# Side-chain swaps in a minibinder against a proteasome assembly chaperone family protein

Target, from Nitrososphaerota: METSIKVDKTVNLKGACAIEVAPSPGAAGLIAGVFLIDALKAEKVGEILSPHFPQVSLVNEDGIAFPSHIDLYLYVDEKTGLKLLFIVRNFPMESGDGSYLVAKEIYMFLKASGVESLYCLGSGRVTGNGAVLVSAAKLEHAKEILEAGAKMAPSQDVLPVDRLTSFLLLFFARDGKKTCLLLSDSPSYIPDPSAAKRLLEVLLRSLKMELDLSKLDEDIRRYQQLLEGLERSILGQTEPAREERPAREPFYIG

Starting 66-residue minibinder: HRKRRVIIIINSDKGISTVVIDVDNDDDGNVTAFIRIKGPTDITPNEIIWVLAIFYVFAFYPEFFK

Backbone model:
Amino acid sequence: METSIKVDKTVNLKGACAIEVAPSPGAAGLIAGVFLIDALKAEKVGEILSPHFPQVSLVNEDGIAFPSHIDLYLYVDEKTGLKLLFIVRNFPMESGDGSYLVAKEIYMFLKASGVESLYCLGSGRVTGNGAVLVSAAKLEHAKEILEAGAKMAPSQDVLPVDRLTSFLLLFFARDGKKTCLLLSDSPSYIPDPSAAKRLLEVLLRSLKMELDLSKLDEDIRRYQQLLEGLERSILGQTEPAREERPAREPFYIG
Amino acid sequence: HRKRRVIIIINSDKGISTVVIDVDNDDDGNVTAFIRIKGPTDITPNEIIWVLAIFYVFAFYPEFFK
Repeated sequence: METSIKVDKTVNLKGACAIEVAPSPGAAGLIAGVFLIDALKAEKVGEILSPHFPQVSLVNEDGIAFPSHIDLYLYVDEKTGLKLLFIVRNFPMESGDGSYLVAKEIYMFLKASGVESLYCLGSGRVTGNGAVLVSAAKLEHAKEILEAGAKMAPSQDVLPVDRLTSFLLLFFARDGKKTCLLLSDSPSYIPDPSAAKRLLEVLLRSLKMELDLSKLDEDIRRYQQLLEGLERSILGQTEPAREERPAREPFYIG
Repeated sequence: HRKRRVIIIINSDKGISTVVIDVDNDDDGNVTAFIRIKGPTDITPNEIIWVLAIFYVFAFYPEFFK
């Protein structure tokens, strides 16, 4: 069985900047990606399926089951010609063999399509001071990100990236293409939309884009109220009695 | 007032685990949520991170689950 990449045949990805997002502690990369897709009205243009993806099904509220998959979204700025190809993954990849094979297939597709650059967005506890960090194969690849307010990631620390993202960065870098990993420093593993906003501010400046972030500010406020409500509810008082109790630690938000 | 549910079915060597994410949006846009996990699978730190990320996207960007 092989990795399947299906993309709308009418789209032209030549010269596009790819933006890959995946889950990480704090979820800032994924939050930033879905915010951008929504705010820019980027269109879904494809999907990636693979036998190497986790054996996980997601059942939506209509009862439809989906396997683990990667979605591709495209935004084209008609005035500037800027193309952003979003590669959206909502599951981690830790298998060495599967991650390598999938990353190779994605890389070969992007190369054949004329994609010029790759930004990978993530988060985790790196320095603990709330910075936006950049890692790149060459300093020249990081120039615009550094000018936008990022700092170089520590060279000796383990960075919070999974194997698929790591291999994809490697393939682009070895091909001499512009490749950056952007990490927003986040203190915990719970979702951190404030860390996503800091990441977006740096990314948008480096891409010379102007975008209204007020909806994200509103999301931050609503999320903070959700967390405060959780503290006030004194867990266990907000649920009806159930016939079965989970055997492991409570996992409650809200 | 909207209640929405997404279910994550994880098939592993230890069996099948189910994560149920319920999100309740009131008419003022306030969000509450409950996450329930059932099954034999121990939840790893990476799985917790993943589930929480899915929760956030489902709660605030539900169109990505259609």

The site combined an exposed strand with a largely hydrophobic surface of helices and loops. The binder's first strand formed backbone hydrogen bonds with target Q55, S57 and V59. Its helix and tail lay across target loop residues including P25, F91, P92 and Y189, and helical residues including I31, V34 and Y223.

All structures were computed, and each outcome describes a predicted shift in binding rather than a measurement. Every trial was built on, and compared with, the incumbent, meaning the best design up to that point.

## Trial 1: I9L+I54K

I9L+I54K was predicted to bind far more weakly, so the starting design remained the incumbent. On the binder's first strand, L9 kept the backbone hydrogen bond to target S57 and added packing there. In the helix, K54 hydrogen-bonded to target N90, where isoleucine had rested, while binder F65 lost its backbone bond to target N60. Burying a charge at position 54 was the likelier cost, although neither swap was tested alone.

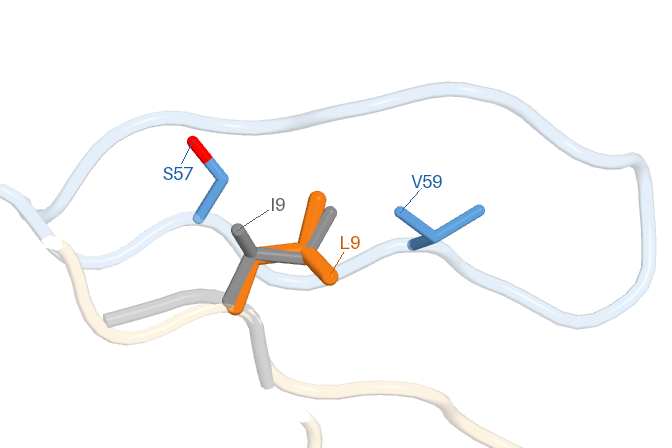
I9L beside target S57 and V59, with the old side chain gray, the new one orange and target residues blue. Throughout, dashed lines are the polar contacts of just the one model drawn; only those that persist from model to model count as bonds in the text.

## Trial 2: F64R

F64R left predicted binding essentially unchanged and was not kept. In the binder's tail, phenylalanine had lain against target V34, I37 and Y73, whereas arginine hydrogen-bonded to Y73. The polar contact may have offset the lost hydrophobic packing.

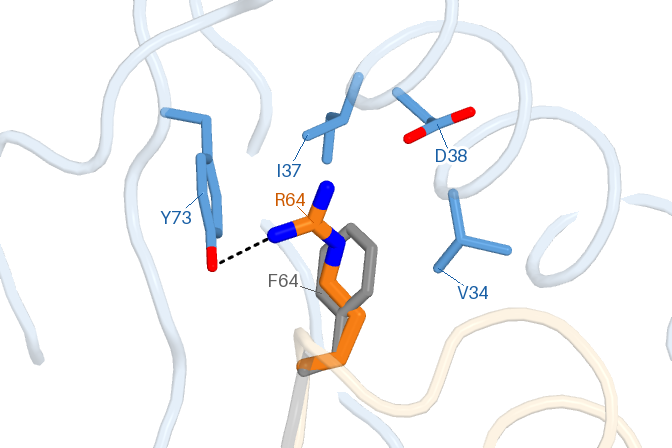
F64R with target V34, I37, D38 and Y73.

## Trial 3: I49T

With I49T, predicted affinity held roughly steady, and the incumbent stayed. The smaller, more polar helix residue still met target S24 and P25 but no longer reached Y189. Elsewhere, binder G29 gained a backbone hydrogen bond to target R222.

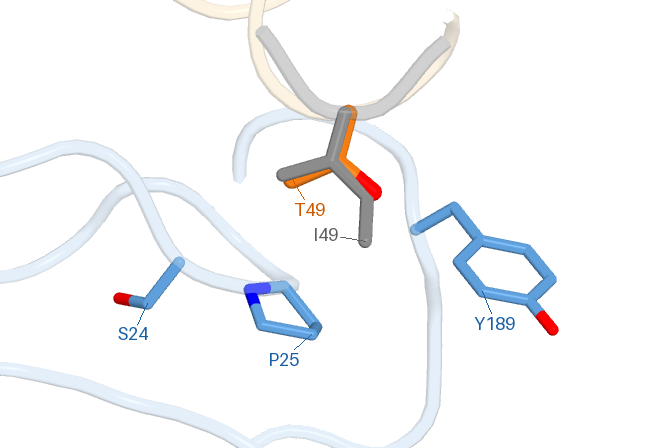
I49T near target S24, P25 and Y189.

## Trial 4: I49Q+F60Q

I49Q+F60Q was a poorer predicted binder and was dropped. Q49 retained only target P25. Farther along the helix, Q60 still touched target D219 and hydrogen-bonded to its backbone, but lost phenylalanine's contact with Y223. The pose shifted, bringing binder I8 against target L58, and binder I35 and F55 against target L230. Since position 49 had tolerated threonine, losing the ring at 60 was a plausible but unproven cause.

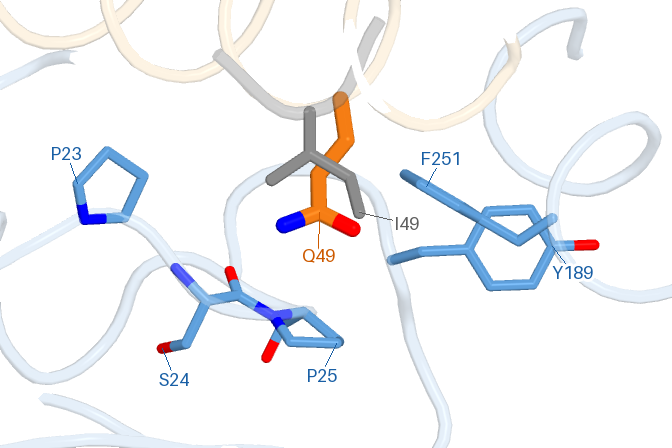
I49Q among target P23, S24, P25, Y189 and F251.

## Trial 5: I43F

I43F increased predicted affinity and gave a new incumbent. In the loop before the binder's helix, isoleucine had touched target R248, but phenylalanine found no lasting partner on the target. Binder I8 gained contact with target L58, and binder N46 with target P92 and E94. Meanwhile, binder R4 and V6 parted from target E61 and L58, and binder N11 lost its backbone bond to target Q55. These mixed changes did not clearly explain the gain.

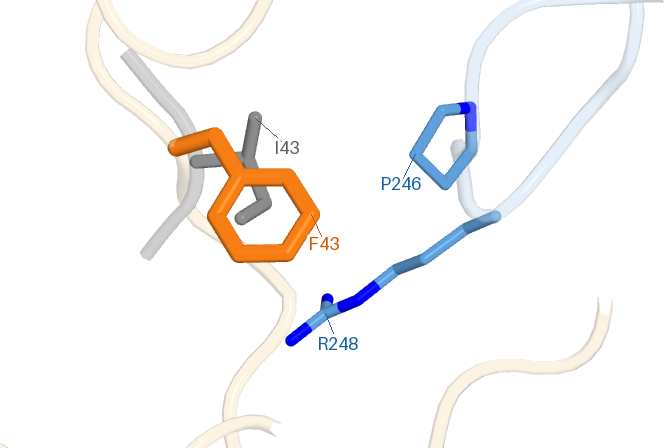
I43F alongside target P246 and R248.

## Trial 6: N25E+F34E

N25E+F34E was predicted to bind more tightly, and both swaps were carried forward. On the binder's second strand, N25 had made no consistent target contact, whereas E25 formed a salt bridge with target R222. Position 34, on the third strand, had no stable partner in either the incumbent or the variant. Binder I54 lost a contact with target L58. The charge pair offered the simplest explanation, though F34E may also have contributed.

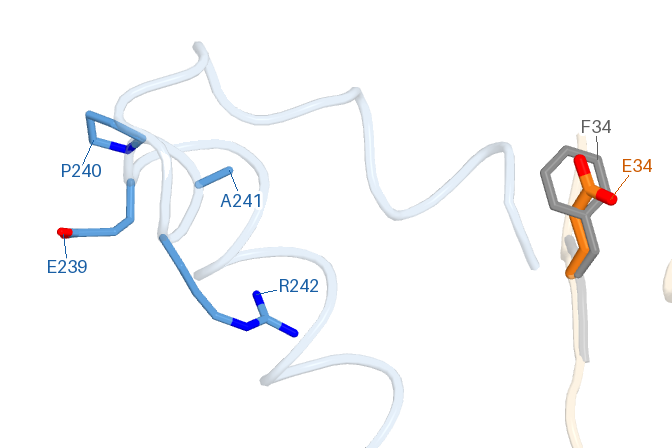
F34E with target E239, P240, A241 and R242.

## Trial 7: V31Y

V31Y made little difference to predicted binding and was set aside. On the binder's third strand, valine had only grazed target R222 and L226. Tyrosine settled against both and hydrogen-bonded to R222, and binder I54 regained target L58. The contacts did not show why this fuller fit brought no benefit.

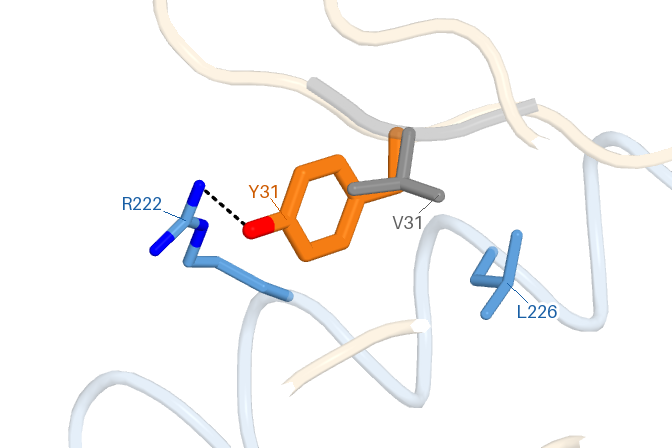
V31Y next to target R222 and L226.

## Trial 8: R2L

R2L was predicted to bind about as tightly as the incumbent, which stayed. Neither residue at this position, early in the binder's first strand, engaged the target consistently, in keeping with the neutral result. Binder I54 again picked up target L58.

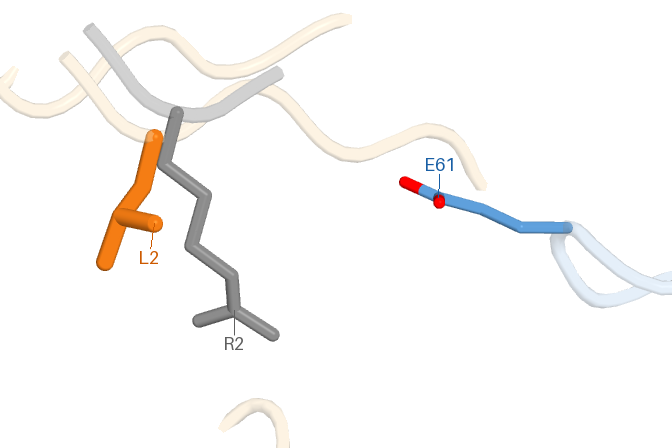
R2L shown with target E61.

## Trial 9: I49V

Predicted affinity hardly moved with I49V, and the swap was not adopted. Valine preserved isoleucine's contacts with target P23, S24, P25 and Y189, while binder I9 gained packing against target V59. The shorter branched side chain apparently covered this patch adequately.

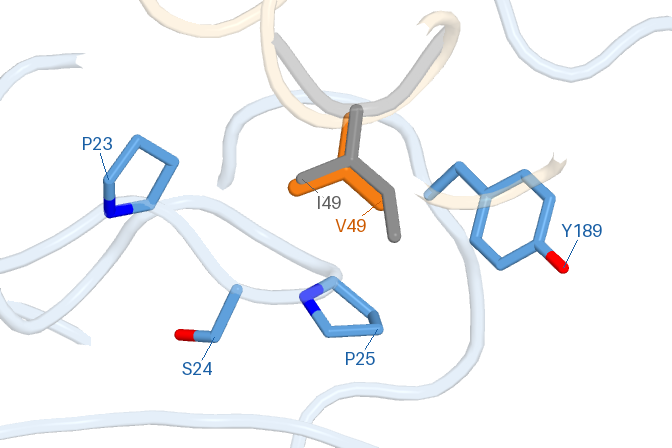
I49V with target P23, S24, P25 and Y189.

## Trial 10: I7L

I7L was a comparable predicted binder and did not replace the incumbent. Leucine kept the first strand's backbone hydrogen bond to target V59 and also nestled against that residue. Binder I54 gained target L58, but binder N46 lost its hydrogen bond and packing with target E94. The gains and losses may have cancelled.

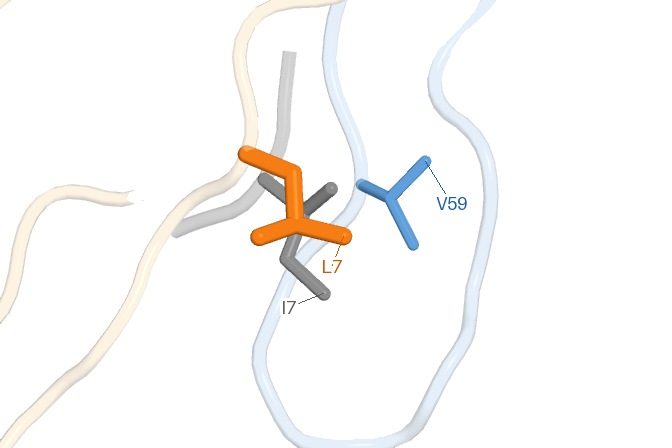
I7L beside target V59.

## Trial 11: W50M

W50M was predicted to strengthen binding and joined the incumbent. In the binder's helix, methionine kept tryptophan's contacts with target V56, F91 and P92 but gave up the hydrogen bond to the backbone of N90. Binder N11 gained a hydrogen bond to target Q55, and binder I54 met target L58. A slimmer, flexible side chain may have let the neighboring helix and strand residues seat better.

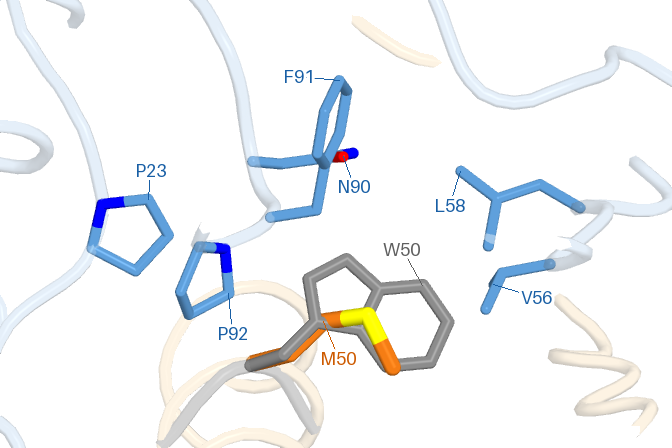
W50M among target P23, V56, L58, N90, F91 and P92.

## Trial 12: M50L

M50L left predicted binding about the same, so methionine stayed. Leucine occupied the same patch of target V56, F91 and P92, and binder I49 added a contact with P92. Together with the previous trial, this suggested that a medium-sized hydrophobic residue suited the site, with no particular need for sulfur.

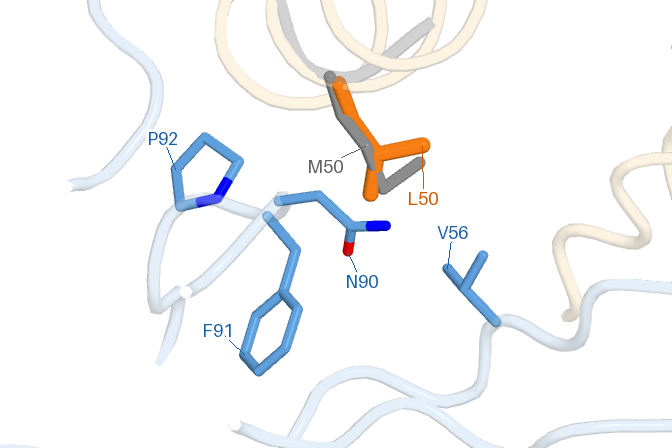
M50L near target V56, N90, F91 and P92.

## Trial 13: N11P+F64R

N11P+F64R produced no clear change in predicted affinity, and neither swap was kept. Proline, which lacks a backbone NH, replaced the hydrogen bonds between binder N11 and target Q55 with simple packing. R64 touched target V34 and Y73 and hydrogen-bonded to Y73, but lost phenylalanine's contact with target I37. Binder Y61 also lost its bond to target D219. These hydrogen bonds seemed dispensable in this combination.

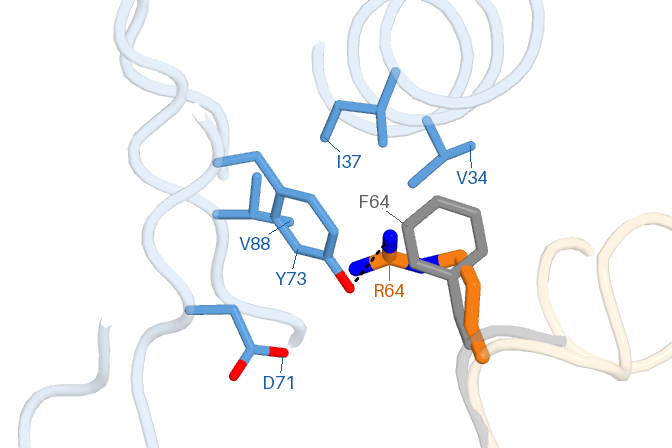
F64R with target V34, I37, D71, Y73 and V88.

## Trial 14: I49N+K66L

I49N+K66L roughly matched the incumbent in predicted binding and was not carried forward. N49 kept target S24 and P25 but released P23 and Y189. At the binder's C-terminus, lysine had only brushed target N60 and F66, whereas leucine lay against both and L58. Binder R5, I9 and F65 gained contacts while V6, A53 and Y61 lost some. The swaps could have been individually neutral or mutually offsetting.

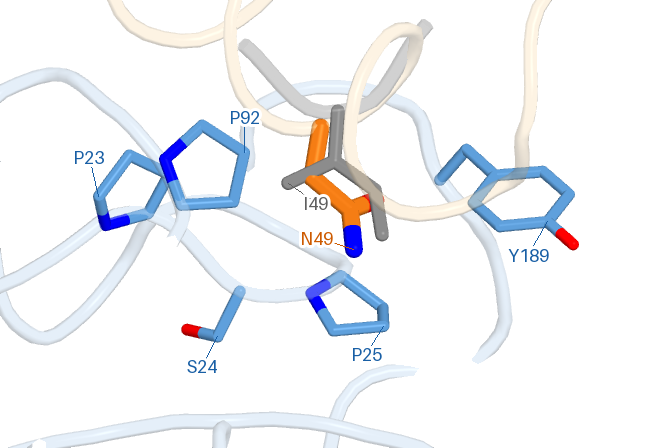
I49N among target P23, S24, P25, P92 and Y189.

## Trial 15: I37L

I37L was predicted neither to strengthen nor to weaken binding appreciably, and isoleucine stayed. This residue on the binder's third strand exchanged target P250 and F251 for E249. The target's C-terminal loop may have been flexible enough to accommodate either shape.

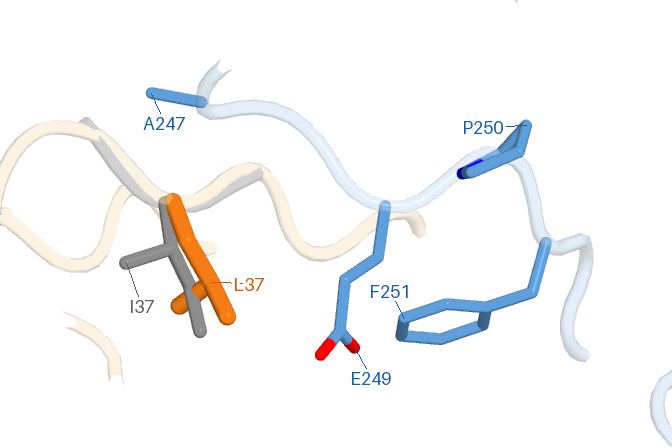
I37L alongside target A247, E249, P250 and F251.

## Trial 16: I48L

Predicted binding was effectively unchanged by I48L, so the incumbent stood. In the binder's helix, leucine rested against target Y189, which isoleucine had scarcely reached. The added contact was perhaps too peripheral to matter.

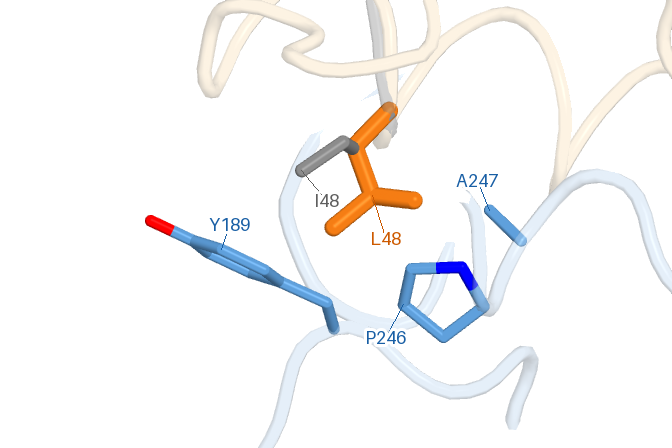
I48L near target Y189, P246 and A247.

## Trial 17: V31M+Y56F

V31M+Y56F had much the same predicted affinity as the incumbent and was not retained. Binder V31 had sat against target L226, whereas methionine only skimmed R222 and L226. In the helix, F56 preserved tyrosine's contacts with target I31, P191, P193 and Y223, suggesting that the ring mattered more than its hydroxyl.

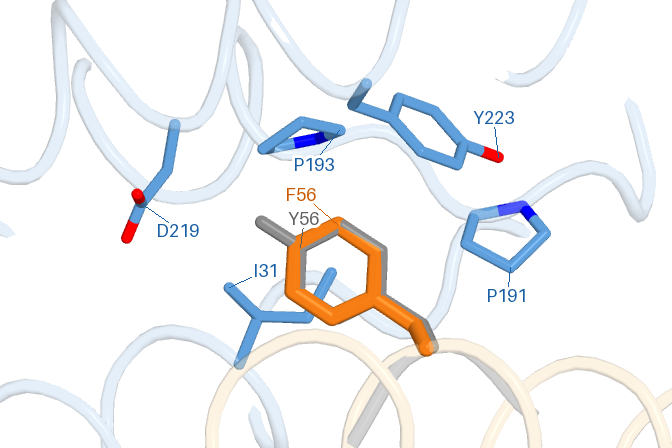
Y56F with target I31, P191, P193, D219 and Y223.

## The best design and what the predictions favor

The best design came from trial 11 and carried N25E+F34E+I43F+W50M. It was predicted to bind far more tightly than the start, with a confidently modelled interface.

Final sequence: HRKRRVIIIINSDKGISTVVIDVDEDDDGNVTAEIRIKGPTDFTPNEIIMVLAIFYVFAFYPEFFK

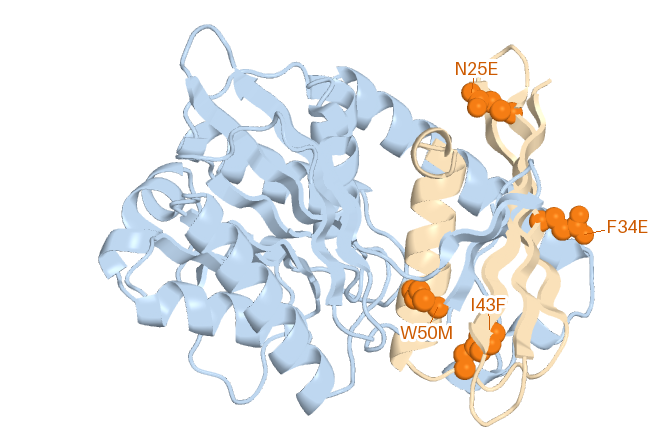
The final complex, with the target pale blue, the binder pale orange and side chains that differ from the start as orange spheres.

The predictions favor a binder that pairs a strand with target Q55 to V59 and lays a hydrophobic helix beside it. The pairing runs through the backbone of binder positions 7, 9 and 11, and swaps at 7 and 11 were tolerated. On the helix, they favor methionine or leucine over tryptophan at 50, facing target V56, F91 and P92. Aromatic rings at binder 56 and 60 meet target Y223, with tyrosine or phenylalanine serving at 56, while binder V57, Y61 and F64 cover target V34.

Beyond that core, they favor phenylalanine at binder 43, for unclear reasons, and glutamate at 25 opposite target R222, tested only together with glutamate at 34. Binder positions 31, 37, 48, 49 and 64 accepted alternatives without predicted gain. The changes to avoid are lysine at binder 54 and glutamine in place of the ring at 60, though both cautions are inferred from paired swaps.